# A minibinder against dephospho-CoA kinase

The starting design is an 80-residue minibinder with three helices, set against dephospho-CoA kinase from Alphaproteobacteria. Its long second helix makes most of the contacts, with the first and third helices adding a patch at either end. All structures here are computed, so every effect on binding is a prediction.

Target sequence: MSIKLGLTGSIGMGKSTTAGFFRDYKVPVWDADAEVKKLYAHAGAAVLPIGELVPDAINEGFVNREVLKAEIAKDEALLTRIEAVLRPLLAASRQQFHTQHKQTPLMVFDIPLLFETDAESWMDYVLVVTAPEEVQRDRVMKRGSMSEALLNTILARQMPDTEKRALADFIFDTSQGMDHTKAEVKALIEALEQEDA

Starting design: MELNYSLAELLSNPGLYDKWKEEKEELREKFHEKYKKYGKFFRYFLIFYLFVLSDDSDEDDDEEIISLIEKIEELILKEQ

This is the structural model for those sequences.
């Protein structure tokens, strides 16, 4: 019916930009990070159940992530309870998205740690975005959002890029310019939509 | 870059598509076994990743975040 394309890649590899190109071509994209933000926003589905766990984290009807982080640091068991709240909500969001777009030939699921969490089992294909390590590090450092020590800590706890690429059905090297990546997105869409016919 | 088969080859040849899927499944099984003991860690790390790596404020102490990641990892792996 509709083709499910998983989109993943290590931090700094151009996943968000690539997802944007799919949206530019009117392909529906489910973004796990954006969905968590919606769940935490005012009137989001996570507000009430998180408030039952951590009342102080609810600030004017939304979840305050900084308070939640501070509480997790005091008691890491809280993370497992938060995960138990969020996992079914994210699954429901993903299922609703799938049902809503079942008439389209292609939809994209933008998921960090896609292979590490076995999310690829739900996909028809997986696209991995990659770049040379020096490009990856330059992108992350240019943003100024984290130290090199934190970056190394995160990378050490993810499946290495070489292994992700071995498991991928398609690979985009995002270091060859935005126009090149956008053209690759268009070509992949055209090929996959032909298969659906 | 170097997938086993081109996109055009896969989509125009159903037999090649089936072979390609079979080879990918064998690789998945290998990596699944390699990472099996970290499964709980990855689920919790995903949730933490979504908190930490979505455009948060510069007020965070990266050292605190590193310590928390290491503490979560240690606790989960000790249970095994």
């Amino acid at each position: 019916m509709s083709i499910k394309l998983g989109l993943t890649g290590s931090i700094g590899m151009g996943k968000s930009t690539t997802a944007g190109f799919f949206r530019d071509y009117k392909v529906p994209v489910w973004d796990a990070d954006a969905e968590v933000k919606k769940l935490y926003a005012h009137a989001g589905a996570a507000v009430l159940p998180i408030g039952e766990l951590v009342p102080d984290a609810i600030n004017e009807g939304f979840v305050n992530r900084e308070v939640l982080k501070a509480e997790i640091a005091k008691d890491e068991a809280l993370l497992t309870r938060i995960e138990a709240v969020l996992r079914p909500l994210l699954a429901a969001s993903r299922q609703q998205f799938h049902t809503q777009h079942k008439q389209t030939p292609l939809m994209v699921f933008d998921i960090p740690l896609l292979f590490e969490t076995d999310a690829e089992s739900w996909m028809d294909y997986v696209l991995v975005v990659t770049a040379p390590e020096e490009v990856q590090r330059d992108r992350v450092m240019k943003r100024g959002s984290m130290s090199e020590a934190l970056l190394n800590t995160i990378l050490a706890r993810q499946m290495p890029d070489t292994e992700k690429r071995a498991l991928a059905d398609f690979i985009f090297d995002t270091s060859q310019g935005m126009d090149h990546t956008k053209a690759e997105v268009k070509a992949l869409i055209e090929a996959l939509e032909q298969e659906d016919a | 870059m170097e997938l086993n088969y081109s996109l055009a080859e896969l989509l125009s040849n159903p037999g090649l598509y089936d072979k390609w899927k079979e080879e990918k499944e064998e690789l998945r099984e290998k990596f699944h076994e390699k990472y099996k003991k970290y499964g709980k860690f990855f689920r919790y790390f995903l949730i933490f990743y979504l908190f930490v790596l979505s455009d948060d404020s510069d007020e965070d102490d990266d050292e605190e975040i590193i310590s928390l990641i290491e503490k979560i990892e240690e606790l989960i792996l000790k249970e095994q």

The early part of helix 2 runs past target Glu120, Glu163, Leu167 and Asp169. Its later part, from Phe41 to Phe51, is rich in aromatic and aliphatic side chains and meets target Leu79, Pro112, Leu113 and Ile154, among others. Helix 3 lies along the target stretch from Met146 to Arg157, while helix 1 touches target Phe170, Ala191 and Glu195.

1. Ile47Val + Leu50Val is predicted to leave binding about the same. Both swaps shorten side chains in helix 2. Val47 keeps target Leu79 and Glu83 and adds Ile82, while Val50 holds target Pro112 but lets go of Ala32, Asp33 and Val36. New contacts from binder Phe48 and Leu53 may offset that loss. The starting design stays in place.

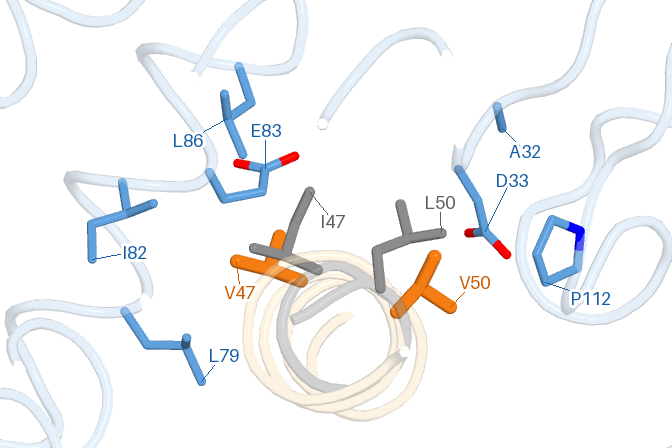
Ile47Val + Leu50Val near target Leu79, Glu83 and Pro112, with old side chains in gray, new ones in orange and target residues in blue. Each close-up shows one of several predicted models, with close polar atoms joined by dashes; the text counts only contacts that most of the models share.

2. Asp62Tyr is predicted to impair binding. In helix 3, Asp62 hydrogen-bonds to both the backbone and the side chain of target Ser147 and touches Met146 and Leu150. A small carboxylate suits that arrangement, which a bulky ring probably cannot reproduce. The variant cannot be placed reliably on the target, so its contacts are unknown.

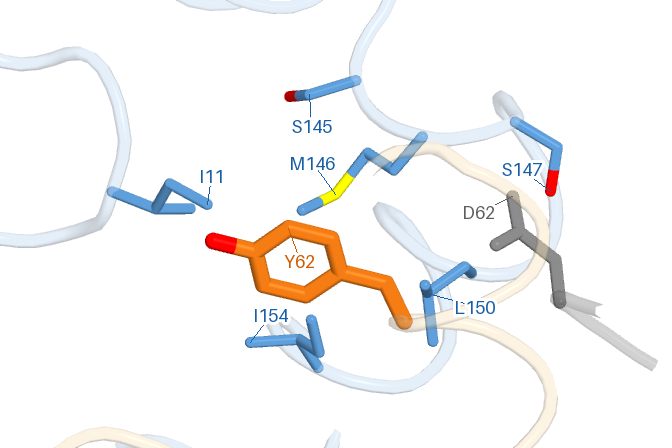
Asp62Tyr laid onto the earlier design's pose, near target Met146, Ser147 and Leu150.

3. With Phe31His + Ser54Trp, predicted binding diminishes. Phe31, in helix 2, rests against target Glu163 and Leu167; histidine gains a hydrogen bond to Glu163 but loses the leucine. In the loop after that helix, Ser54 only grazes target Asp33 and Lys37, whereas tryptophan reaches Met146. Either swap could be responsible.

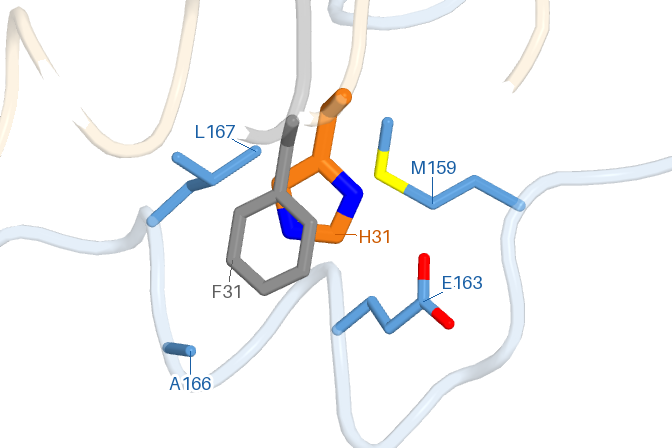
Phe31His beside target Glu163 and Leu167.

4. Ile66Met + Ile69Asp is predicted to diminish binding. These helix 3 isoleucines together cover target Ala149, Leu150, Thr153 and Arg157. Putting a charge on this largely nonpolar face may be costly, even with an arginine nearby. However, the variant's placement is uncertain, and the two swaps cannot be separated.

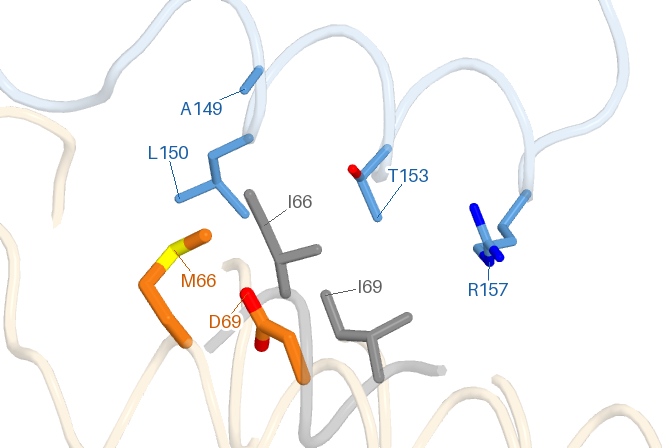
Ile66Met + Ile69Asp laid onto the earlier design's pose, near target Ala149, Leu150, Thr153 and Arg157.

5. Phe31Lys is predicted to improve binding. Like the phenylalanine, lysine touches target Leu167, but it also meets Met159 and Phe115, hydrogen-bonds to the Phe115 backbone and forms salt bridges with Asp118 and Glu120. A long carbon chain with a positive tip seems to suit this acidic patch better than a ring. Binder Arg28 moves its salt bridge from target Glu120 to Asp169, and binder His32 gains a hydrogen bond to target Asp118. This becomes the best design so far.

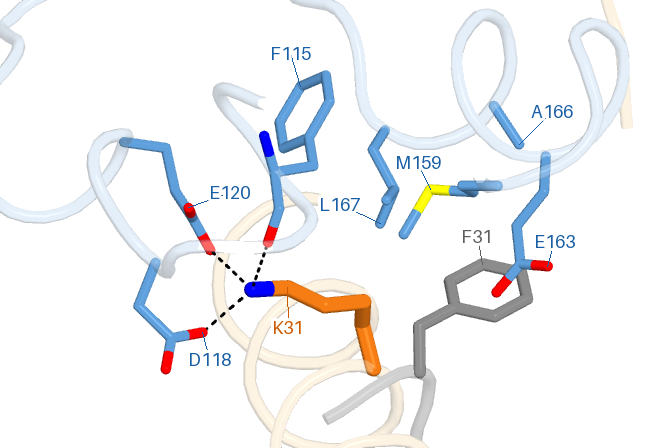
Phe31Lys among target Phe115, Asp118, Glu120 and Leu167.

6. The pair Lys24Ala + Ile72Phe is predicted to impair binding. Lys24, in helix 2, hydrogen-bonds to the backbone of target Ala166 and Ala168, while alanine makes no lasting contact. In helix 3, Phe72 keeps target Glu76 and Leu79 and adds the target's own Ile72. Binder Leu11, Tyr17 and Arg28 also lose contacts. The missing lysine is a plausible cause, though this variant does not isolate it.

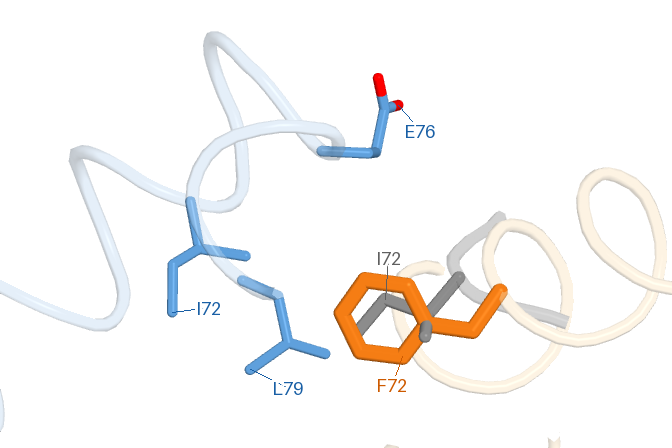
Ile72Phe beside target Ile72, Glu76 and Leu79.

7. Leu3Asn + Lys21Arg is predicted to boost binding. Position 3, near the N-terminus, has no stable hold on the target with either residue. In helix 2, Arg21 keeps the lysine's hydrogen bond to the backbone of target Asp124, adds a salt bridge with Asp169 and lies against Tyr125. Binder Trp20 also picks up target Phe170. Arginine's broad, flat tip could serve several partners at once, although the swaps are only tested together. Both are carried forward.

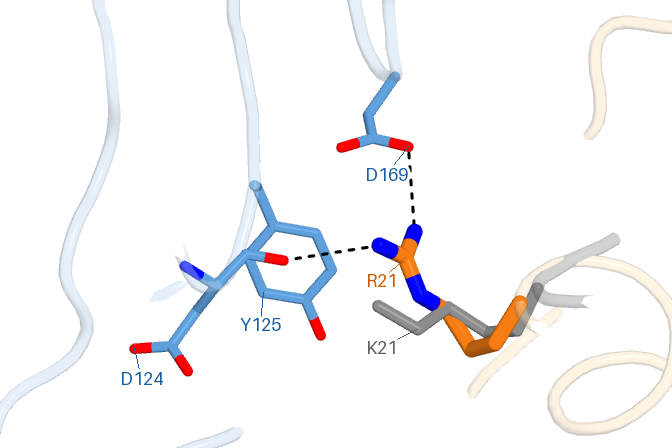
Lys21Arg with target Asp124, Tyr125 and Asp169.

8. Asn13Asp makes no appreciable difference to predicted binding. This loop position has no persistent target contact before or after, so the added charge has no obvious partner. A distant contact between binder Leu75 and target Ala77 lapses, and the swap is not kept.

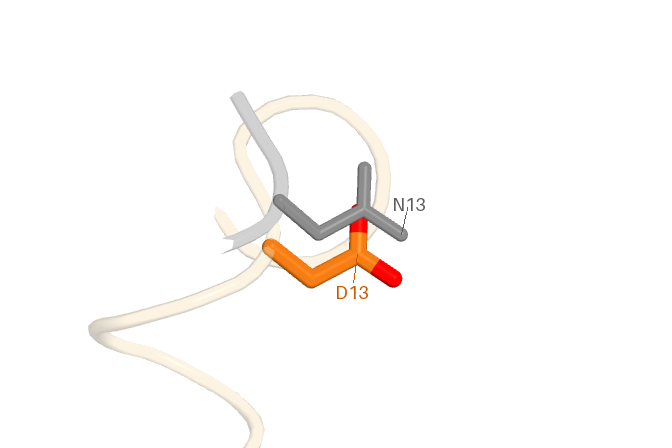
Asn13Asp, with no target residue close enough to be drawn.

9. Leu27Tyr is predicted to impair binding severely. Both side chains merely brush target Ala166 and Leu167, so the local contacts do not explain the drop. Elsewhere in helix 2, Trp20 loses target Tyr125 and Phe170, and Tyr35 no longer rests on target Glu163. The larger ring may disturb how the helix sits.

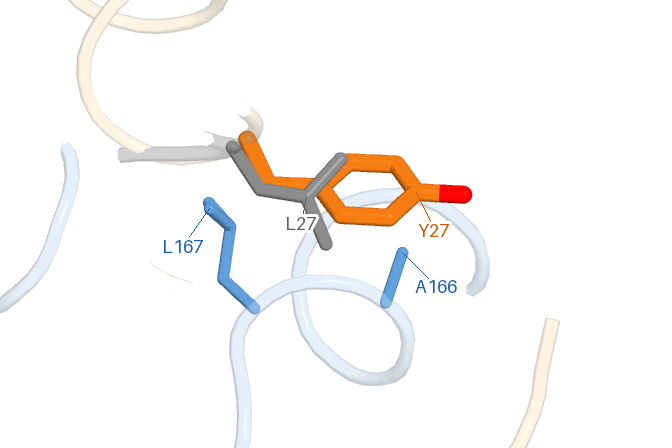
Leu27Tyr next to target Ala166 and Leu167.

10. On its own, Lys24Leu is predicted to diminish binding. Leucine lies against target Leu167, Ala168 and Asp169, but cannot donate the lysine's hydrogen bonds to the Ala166 and Ala168 backbone. Binder Trp20 also loses target Phe170. Together with variant 6, this suggests that the site needs a donor for its carbonyls more than it needs nonpolar contact.

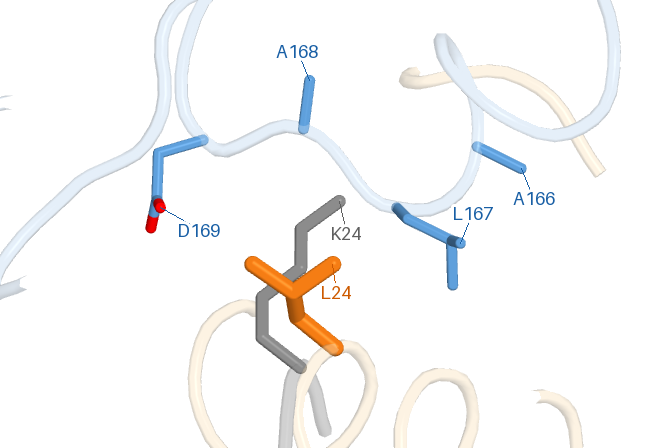
Lys24Leu along the target stretch from Ala166 to Asp169.

11. Predicted binding is impaired by Phe41His + Asp61Phe. Phe41, in helix 2, leans on target Arg157, a contact histidine does not sustain. Asp61, in helix 3, sits near the like charge of target Glu66 but forms a salt bridge with Lys69. Phenylalanine removes both interactions and hardly reaches the target. Binder Tyr44, Phe45 and Leu46 each lose a contact too, so the cost could come from either site.

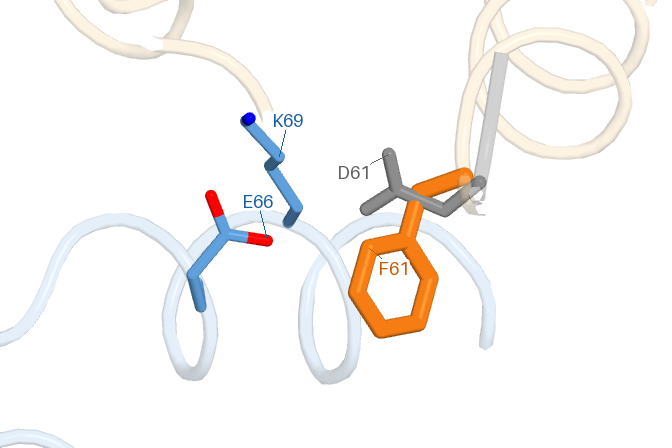
Asp61Phe near target Glu66 and Lys69.

12. Arg21Ala + Phe45Leu is predicted to diminish binding. Alanine gives up the arginine's contacts with target Asp124, Tyr125 and Asp169. Further along helix 2, Phe45 spans target Leu113, Ile154 and Arg157, while leucine retains only Leu113. Both smaller side chains surrender contacts, and their shares of the loss are unknown.

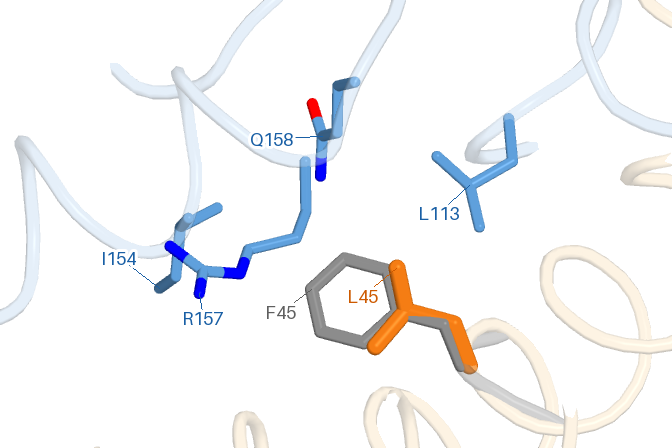
Phe45Leu with target Leu113, Ile154 and Arg157.

13. Arg21Gln + Ile69Met is predicted to impair binding sharply. Neutral glutamine only skims target Tyr125 and Asp169, with no salt bridge and no hydrogen bond to Asp124. Met69 keeps target Thr153 but trades Arg157 for Ile154. Binder His32, Tyr35 and Phe45 lose contacts as well. The result fits a preference for arginine at 21, though the methionine may contribute.

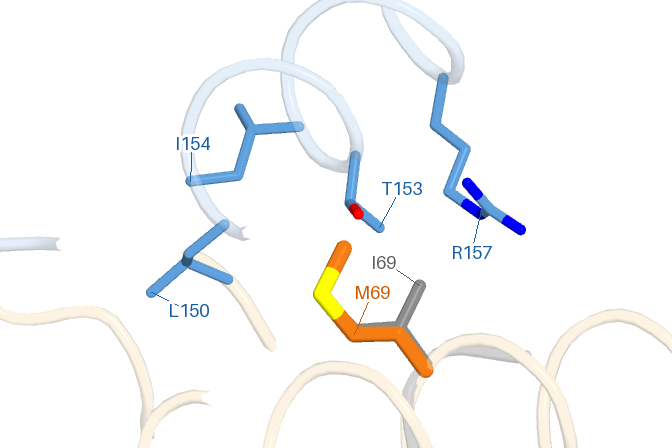
Ile69Met near target Thr153, Ile154 and Arg157.

14. For Leu46Ser + Ser54Pro, the prediction is improved binding. Leu46, in helix 2, presses against target Pro112, Leu113 and Thr117, whereas serine just brushes the last two. Loop position 54 stays marginal, grazing target Arg65 before and Glu66 after. These direct contacts do not explain the gain. A smaller side chain or a stiffer loop may let the helix settle differently: binder Arg43 now lies against target Glu83, Ile47 meets target Arg87, and the Phe51 backbone hydrogen-bonds to target Tyr40, while a few other contacts lapse. Both swaps join the best design so far.

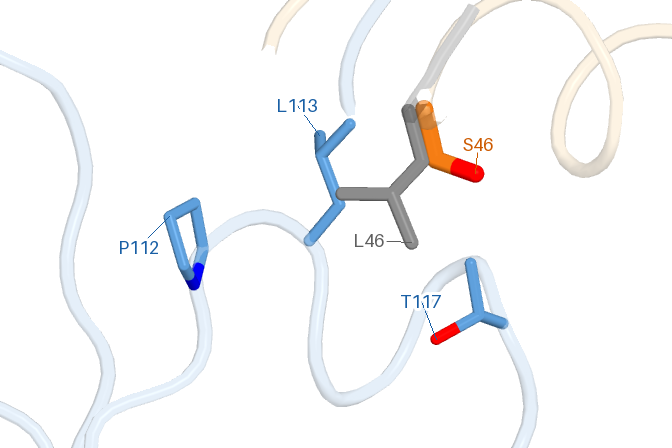
Leu46Ser beside target Pro112, Leu113 and Thr117.

15. Lys24Ile + Ile65Leu is predicted to impair binding. Isoleucine touches target Asp169 but forfeits the hydrogen bonds to the Ala166 and Ala168 backbone. In helix 3, Leu65 keeps target Leu150 and adds Lys69. Given variant 10, position 24 is the likelier source of the loss.

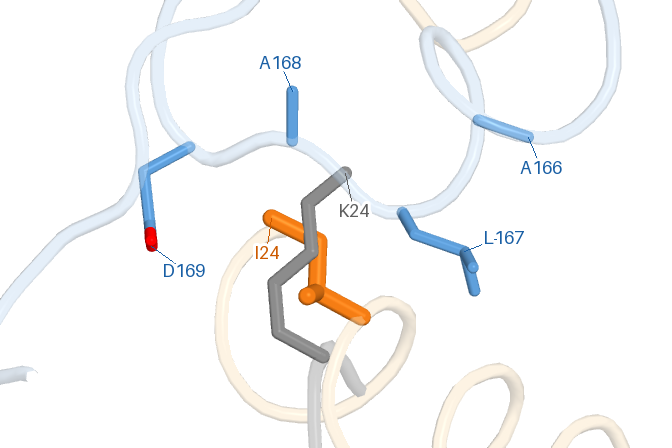
Lys24Ile near target Ala166, Ala168 and Asp169.

16. Leu11Phe + Glu73Ala leaves predicted binding essentially unchanged. In helix 1, Phe11 extends the leucine's contact with target Glu195 to Tyr125, Ala191 and Leu192. In helix 3, Ala73 still touches target Arg157 but loses the salt bridge, which binder Glu70 takes over. The effects may be small or may cancel, and neither swap is kept.

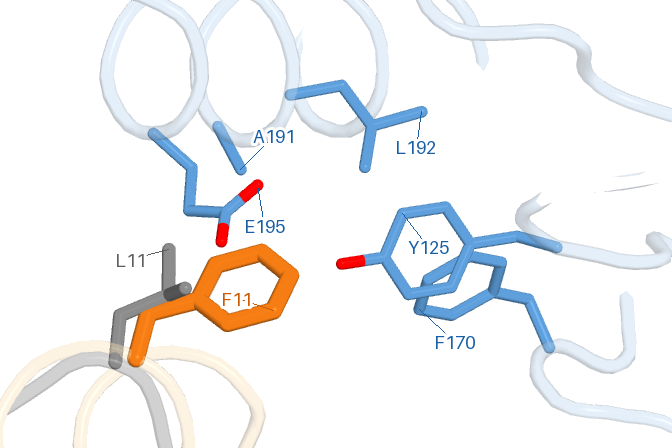
Leu11Phe with target Tyr125, Ala191, Leu192 and Glu195.

17. Lys24Ile + Glu64Leu is predicted to diminish binding greatly. Ile24 again exchanges the backbone hydrogen bonds for contact with target Asp169. Glu64, in helix 3, has no regular partner on the target, while leucine meets Lys69. Binder Tyr17 and Trp20 both lose target Tyr125. The drop exceeds that of variant 15, so the accompanying swap probably matters too.

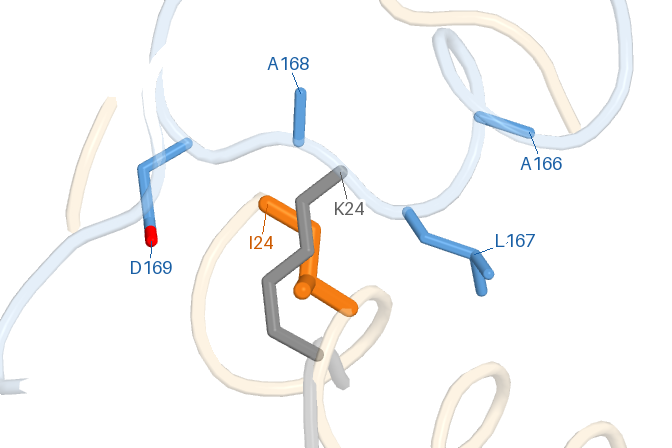
Lys24Ile beside the target stretch from Ala166 to Asp169.

The best design overall is variant 14, which carries Leu3Asn + Lys21Arg + Phe31Lys + Leu46Ser + Ser54Pro. It is predicted to bind far better than the starting design, and its interface is modeled with confidence.

Final design: MENNYSLAELLSNPGLYDKWREEKEELREKKHEKYKKYGKFFRYFSIFYLFVLPDDSDEDDDEEIISLIEKIEELILKEQ

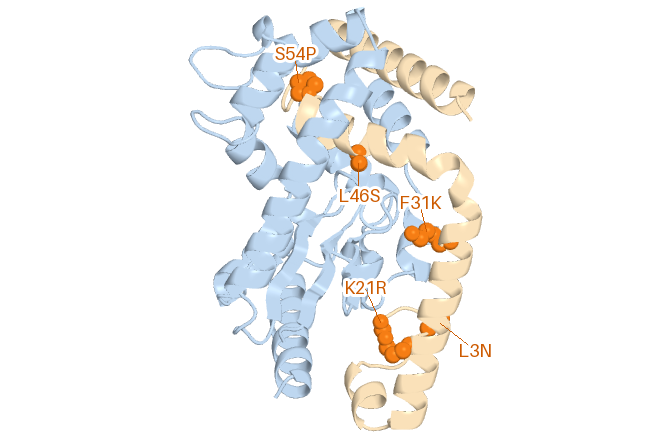
The final complex, with the target in pale blue, the binder in pale orange and side chains that differ from the start as orange spheres.

Against this target, the predictions favor long, positively charged side chains along the early part of helix 2. Lys31 pairs with target Asp118 and Glu120, Arg21 and Arg28 pair with target Asp169, and Lys24 donates hydrogen bonds to the target backbone. Lys31 and Lys24 have the clearest support, since single swaps test them.

Further along, the modeled interface rests on large nonpolar side chains. Phe45 and Tyr49 meet target Leu113, and Phe51 sits among target Val36, Leu39, Tyr40, Leu86 and Leu90. Helix 3 offers a small carboxylate at 62 for target Ser147, followed by isoleucines at 65, 66 and 69 for the surface around target Leu150 and Thr153. Serine at 46 and proline at 54 are favored as a pair.

The predictions argue against nonpolar residues at 24 and tyrosine at 27 or 62. Less firmly, because the evidence comes from paired swaps, they also disfavor neutral residues at 21 and replacing Phe41, Phe45 or Ile69. Added nonpolar contact is a poor guide here, especially when it displaces a hydrogen bond or salt bridge.